# A minibinder against a Pannus brasiliensis pentapeptide repeat protein

An isoleucine set among glycine-rich loops and charged side chains marked the site on the target, a pentapeptide repeat-containing protein from Pannus brasiliensis. All structures and binding effects here were computed, not measured.

Target sequence: MMSFSGGDLAAIREGQIKDLGGKNLAGVDLAGADLTGANLRANLRGADLTGADLRNADLRNADLRGAILLEARVSGASFAGAFLAGAVMEHLDLTGADFRGADARGTDFRGAILSGADFTSANLAGADFAGADLEEAIFFGAIARGTNFSRSNLLCANLDRCITDGALFEAACLEGTSIDRSAIVNREAK

Starting binder, 92 residues: MKEEKKELLEALEEFKEALKKAEGFSEELKGKAERLAEAAKRMNDMALAYFAEGLAEIFSENPETGEPYNTKKYREVYLKKLERYKEAVEKS

Modelled complex:
Amino acid sequence: MMSFSGGDLAAIREGQIKDLGGKNLAGVDLAGADLTGANLRANLRGADLTGADLRNADLRNADLRGAILLEARVSGASFAGAFLAGAVMEHLDLTGADFRGADARGTDFRGAILSGADFTSANLAGADFAGADLEEAIFFGAIARGTNFSRSNLLCANLDRCITDGALFEAACLEGTSIDRSAIVNREAK
Amino acid sequence: MKEEKKELLEALEEFKEALKKAEGFSEELKGKAERLAEAAKRMNDMALAYFAEGLAEIFSENPETGEPYNTKKYREVYLKKLERYKEAVEKS
């Protein structure tokens, strides 16, 4: 395991070191760091990524449990296979983001822009998408047990083979989805 | 207020207070996060349950590194989220 001296951490923050795969960055203060295009297939548990520039970063299979990504720039980043329980990702612009196979149980996506994001085969049990923009997002084969989609825009989202037992759809836009609108109406008509 | 709701609010407040005082990793914080997760599950609040479970994994880091997770910076963020959960539970 590589040691991160004060010089190394500063170089990482300034974008001079971007090959960080396999590194232990748990709890590291990377707020505002230039991580554009970085290899971050790494341990980032509890890392502070507030305001970090993660555009085009490779976070596949990264351990991001409890990581704070408030105000991060993440366009083009891949989170495929990442572990995101407890991660703070509310209000992020995650347009078109890749979450295929991610473990995002209990992840906070409230108010995030996730149009076109790909959650194919992701585990989203208990995730919070309240107020999120999920237009054309892909949930094919995802597990969304108890997931909160209240007030979200799911226009034309792909929910084929998505497990939605216990999911909340209060005031969500479901036009164009595979979810049976008559089943939703029957719940509310009562 | 149902007994489960009261237990959840107590576990929430207990964890918030411990987090305010934390100086680093501790078995106490891990234990409180786990208790919060269990109380949330009894209330079927799975978002809070999984959030708390995720935090318990952070607080179980080995003490070999000796590094707190920048607890001063994290306090504001995690405490703000916990307050939002508390408000949601109070309204449920």

Binder Tyr74, Val77 and Tyr78, on helix 4, gathered around target Ile68, while helix 3 and the connecting loop covered other target loops. Below, residues belong to the binder unless marked as the target's.

## Gly54Leu/Asn70Lys/Tyr78Ile

This variant left predicted binding about unchanged, so the starting design remained the incumbent. Leu54 on helix 3 settled against target Ala85, loop residue Lys70 found no lasting partner, and Ile78 lost the tyrosine's contacts with target Gly66 and Ile68. The binder shifted, and new contacts from Pro68 and Tyr69 may have compensated.

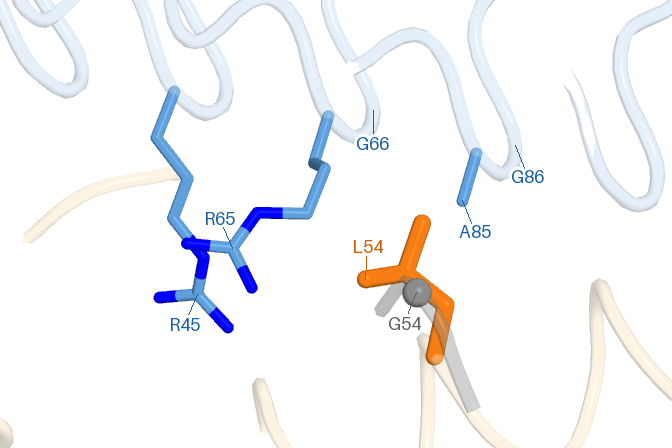
Gly54Leu, with the old side chain gray, the new one orange, and target Arg45, Arg65, Gly66, Ala85 and Gly86 blue. Throughout, dashed lines are the polar contacts of just the one model drawn; the text counts only contacts that most of the models share.

## Lys81Glu

When Lys81Glu entered the incumbent, predicted binding declined. The helix 4 lysine had touched target Val88 and formed a salt bridge with target Asp108. The variant could not be placed reliably, so losing that bridge was only a possible cause, specific to this background.

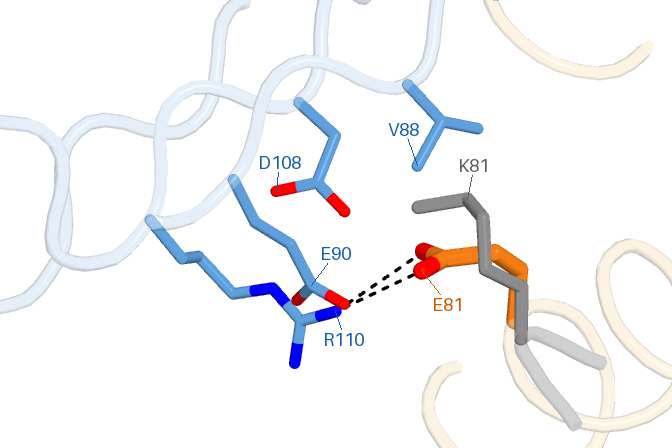
Lys81Glu beside target Val88, Glu90, Asp108 and Arg110.

## Glu61Tyr

Glu61Tyr versus the incumbent: about equivalent in predicted binding, and not retained. The loop glutamate had only grazed target Arg45 and the tyrosine made no stable contact, suggesting little was lost or gained.

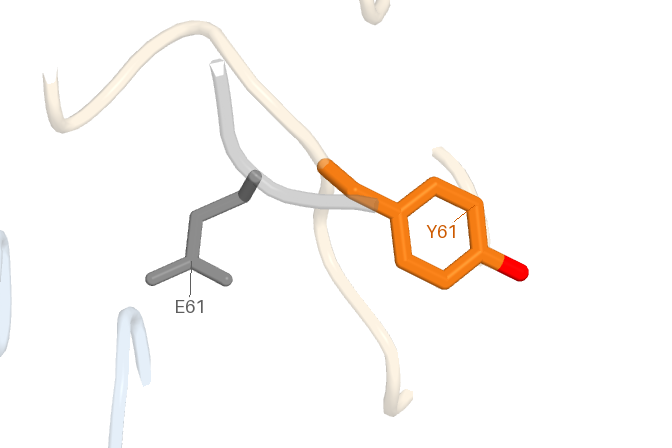
Glu61Tyr, with the old binder overlaid on the new pose and no target residue near enough to draw.

## Tyr78Glu

Tyr78Glu hurt predicted binding and was discarded. The tyrosine had rested on target Ile68 and hydrogen-bonded to the backbone of target Gly66. No dependable pose emerged; since isoleucine had been tolerated here alongside other substitutions, a charge beside nonpolar surface may have mattered more than the missing ring.

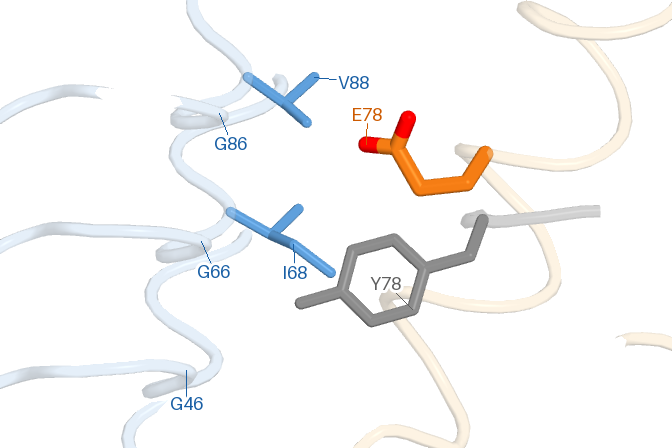
Tyr78Glu with target Gly66, Ile68 and Val88.

## Glu57Asp/Tyr69Lys

With Glu57Asp/Tyr69Lys introduced, predicted binding held roughly steady, and the incumbent stayed. Asp57 on helix 3 turned a glancing contact with target Arg65 into a salt bridge, while loop residue Lys69 surrendered the tyrosine's packing against target Ala26 and Gly27. These effects may have cancelled.

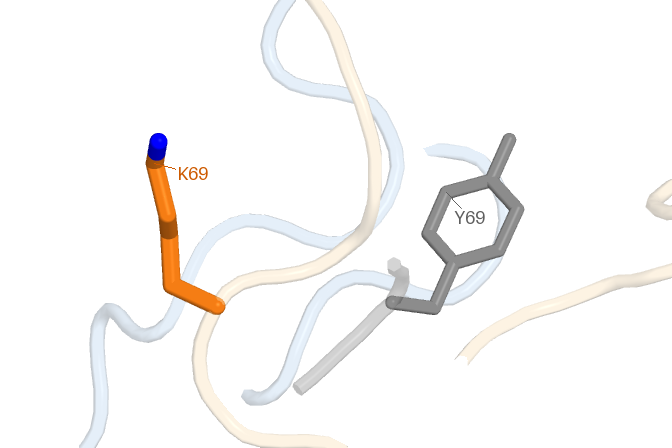
Tyr69Lys, with the old binder overlaid on the new pose and no target residue within drawing range.

## Asn70Leu

Asn70Leu versus the incumbent: stronger predicted binding, and carried forward. The asparagine had brushed target Asp29, whereas the leucine had no persistent partner. Elsewhere, Glu57 gained packing against target Arg65 and Tyr50 left target Gly106. The contacts did not clearly explain the gain.

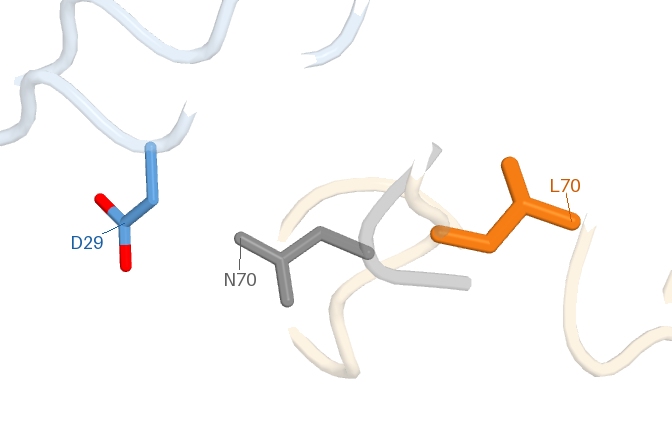
Asn70Leu beside target Asp29.

## Lys81Gln

Lys81Gln weakened modelled binding and was dropped. Glutamine exchanged the salt bridge to target Asp108 and packing against target Val88 for hydrogen bonds to target Asp108 and Arg110. These apparently fell short, even with a new bridge from Arg84 to target Asp128.

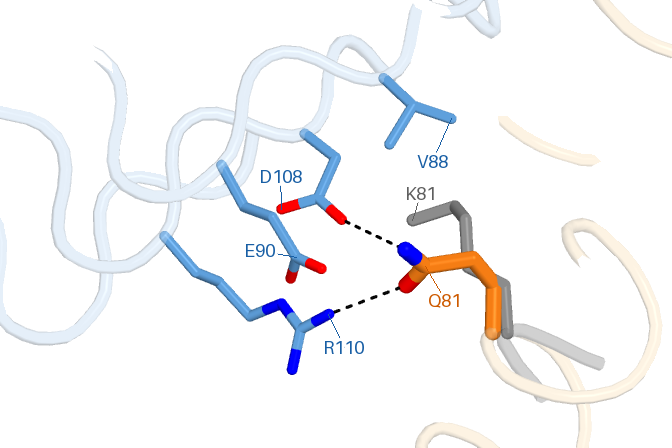
Lys81Gln among target Val88, Glu90, Asp108 and Arg110.

## Val77Lys/Arg84Phe

When Val77Lys/Arg84Phe was introduced into helix 4, predicted binding fell sharply, leaving the incumbent in place. Val77 had occupied the nonpolar patch of target Ile68, Leu70 and Val88, while Arg84 had paired with target Asp108. Burying a charge or removing that pair could each have been costly, but no reliable pose was available.

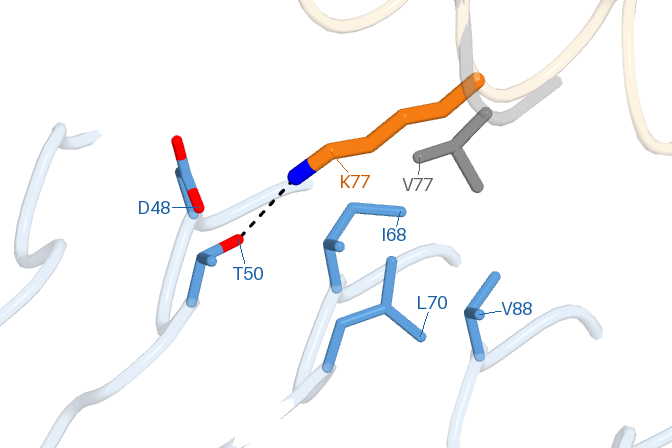
Val77Lys with target Asp48, Thr50, Ile68, Leu70 and Val88.

## Lys73Glu

Lys73Glu versus the incumbent: weaker in prediction, and set aside. The helix 4 lysine had lightly touched target Asp48 and Thr50. Repulsion between glutamate and that aspartate was plausible, although the variant's placement was uncertain.

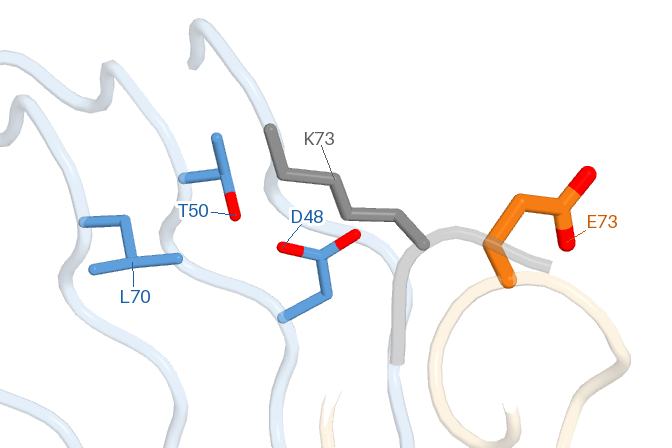
Lys73Glu near target Asp48, Thr50 and Leu70.

## Val77Ile

Val77Ile reduced predicted binding and was not kept. Valine had nestled against target Ile68, Leu70 and Val88, whereas isoleucine yielded no trustworthy pose. Both are nonpolar and branched, so the extra carbon may have exceeded the available room.

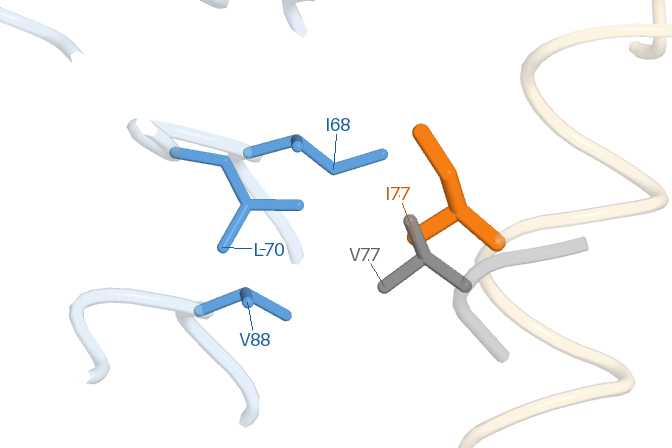
Val77Ile facing target Ile68, Leu70 and Val88.

## Leu48Val/Ile58Val/Tyr74Ile

When these substitutions entered together, predicted binding improved greatly, giving a new incumbent. On helix 3, position 48 stayed off the interface, and Val58 kept contact with target Gly46 but lost target Gly66. Ile74 lay against target Asp48, whereas tyrosine had covered target Gly46 and Ile68. Met46 reached target Arg145 as Ala47 left target Gly126. Smaller side chains may have let the helices seat better, but no single substitution could be credited.

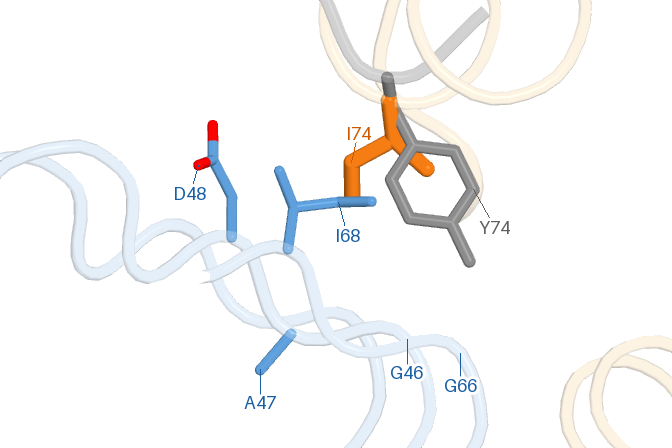
Tyr74Ile with target Gly46, Asp48, Gly66 and Ile68.

## Lys73Gly/Tyr78Phe

Lys73Gly/Tyr78Phe versus the incumbent: weaker computed binding, so neither was retained. Phe78 preserved packing against target Gly66 and Ile68 but, lacking a hydroxyl, lost the hydrogen bond to the target backbone. Gly73 gave up faint contacts with target Asp48 and Thr50 and may have loosened its helix. Either could have been responsible.

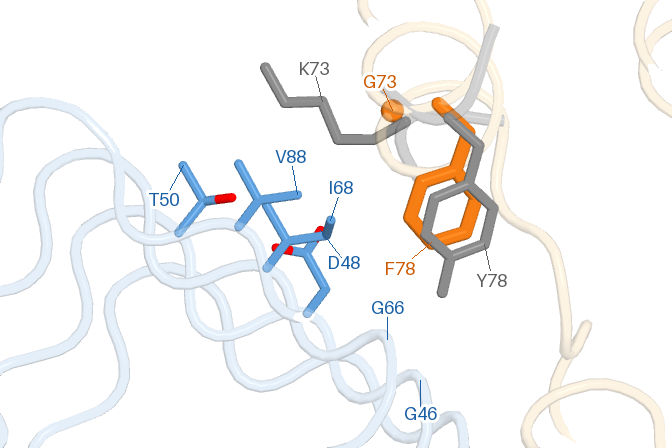
Tyr78Phe and Lys73Gly with target Asp48, Thr50, Gly66 and Ile68.

## Glu61Lys/Val77Lys/Arg84Lys

This combination severely hurt predicted binding and was rejected. Lys61 lost the salt bridge that glutamate had by then formed with target Arg45. Lys77 paired with target Asp48 but abandoned target Leu70 and Val88. Lys84, though still positive, kept neither of arginine's bridges to target Glu90 and Asp108. The individual costs could not be separated.

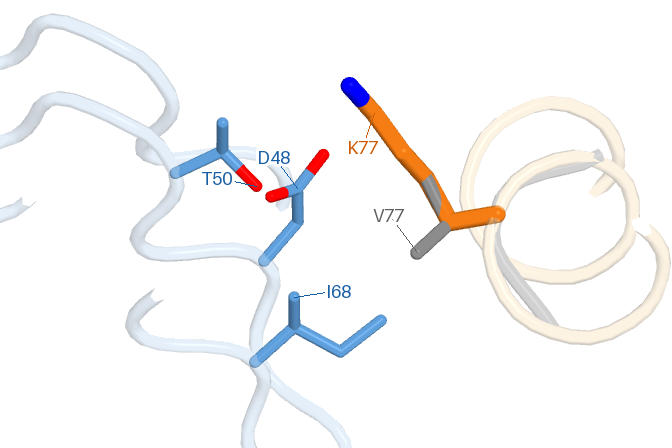
Val77Lys near target Asp48, Thr50 and Ile68, with the old binder overlaid on the new pose.

## Pro68Ala/Lys73Arg

With Pro68Ala/Lys73Arg added, predicted binding improved, and both were carried forward. Where lysine had only skimmed target Asp48 and Thr50, Arg73 pressed against both and formed a salt bridge with the aspartate. Loop position 68 remained marginal to the interface. Arginine's reach offered a likely explanation, though removing proline could also have relaxed the loop.

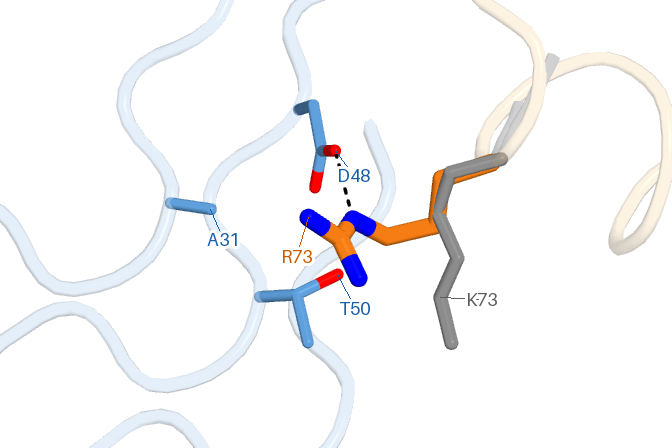
Lys73Arg beside target Ala31, Asp48 and Thr50.

## Tyr69Thr/Lys81Glu

Tyr69Thr/Lys81Glu versus the incumbent: stronger in prediction, and adopted. Thr69 turned a slight contact with target Gly27 into a hydrogen bond between backbones. Glu81 kept touching target Val88 and bridged to target Arg110 instead of target Asp108, despite nearby negative charges. Arg84 gained a bridge to target Asp128. Lys81Glu alone had been unfavorable earlier, so either its surroundings now suited it or Thr69 outweighed its cost.

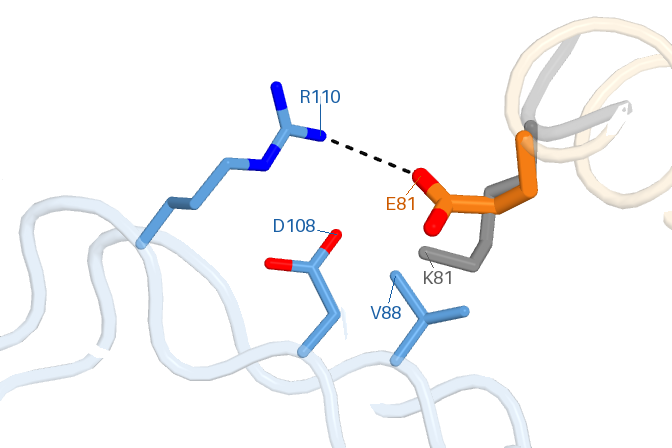
Lys81Glu with target Val88, Asp108 and Arg110.

## Gly54Leu/Arg84Gln

Gly54Leu/Arg84Gln greatly weakened predicted binding and was dropped. Gly54 had sat just within reach of target Arg65 and Ala85, and Arg84 had bridged target Asp108 and Asp128. No convincing pose remained. The earlier tolerance of Leu54 cast suspicion on losing arginine, but that variant had shifted, so crowding at position 54 was also possible.

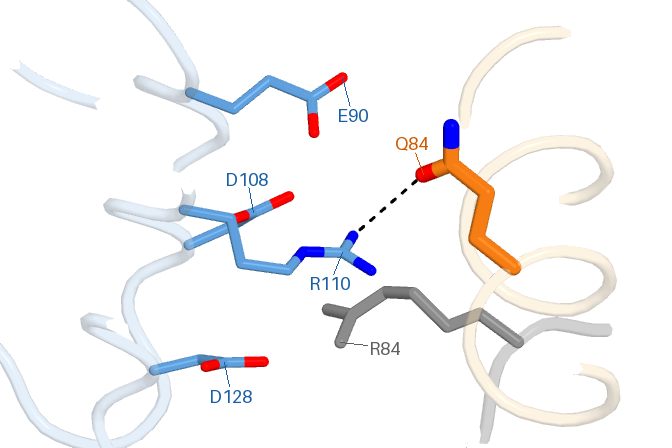
Arg84Gln among target Glu90, Asp108, Arg110 and Asp128.

## Glu57Leu/Glu81Lys

When Glu57Leu/Glu81Lys was introduced, predicted binding declined, and the incumbent stood. Leu57 still lay against target Arg65 but lost a backbone hydrogen bond with target Arg45. Lys81 traded the bridge to target Arg110 for one to target Asp108, while Arg84 lost its own bridge to that aspartate. The two positive side chains may have competed, though neither substitution was tested alone here.

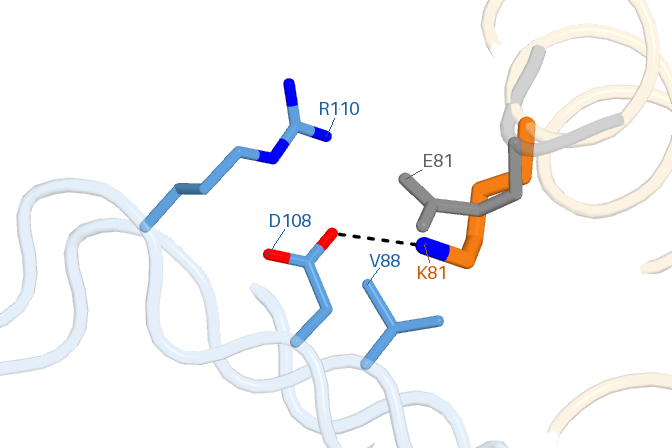
Glu81Lys beside target Val88, Asp108 and Arg110.

## The resulting design and the target's preferences

The best design carried Leu48Val/Ile58Val/Pro68Ala/Tyr69Thr/Asn70Leu/Lys73Arg/Tyr74Ile/Lys81Glu. It was predicted to bind far better than the start, with a confidently modelled interface.

Final sequence: MKEEKKELLEALEEFKEALKKAEGFSEELKGKAERLAEAAKRMNDMAVAYFAEGLAEVFSENPETGEATLTKRIREVYLKELERYKEAVEKS

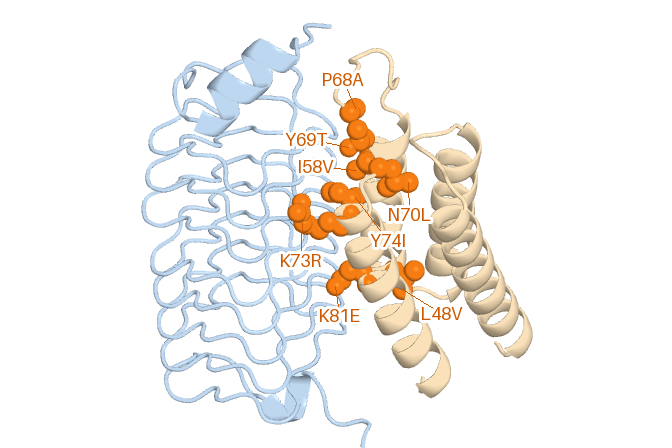
The final complex, with the target pale blue, the binder pale orange and side chains that differ from the start as orange spheres.

The predictions favored a compact nonpolar center on helix 4: valine at 77 against target Ile68, Leu70 and Val88, and tyrosine at 78 bonding to the backbone of target Gly66. Smaller nonpolar residues at 48, 58 and 74 were favored as a group, and leucine at 70 for no evident reason. Tyr50 and Phe51 supplied aromatic packing but were never varied.

Around that center, the preferred model matched charges: Glu61 with target Arg45, Arg73 with target Asp48, and Arg84 with target Asp108 and Asp128. Glu81, paired with target Arg110, was favored only in the later background, alongside Thr69 and its backbone bond to target Gly27.

The predictions argued against enlarging position 77, placing glutamate at 73 or 78, or using glutamine at 81. On the less direct evidence of combined substitutions, they also discouraged a positive charge at 77 and replacing Arg84.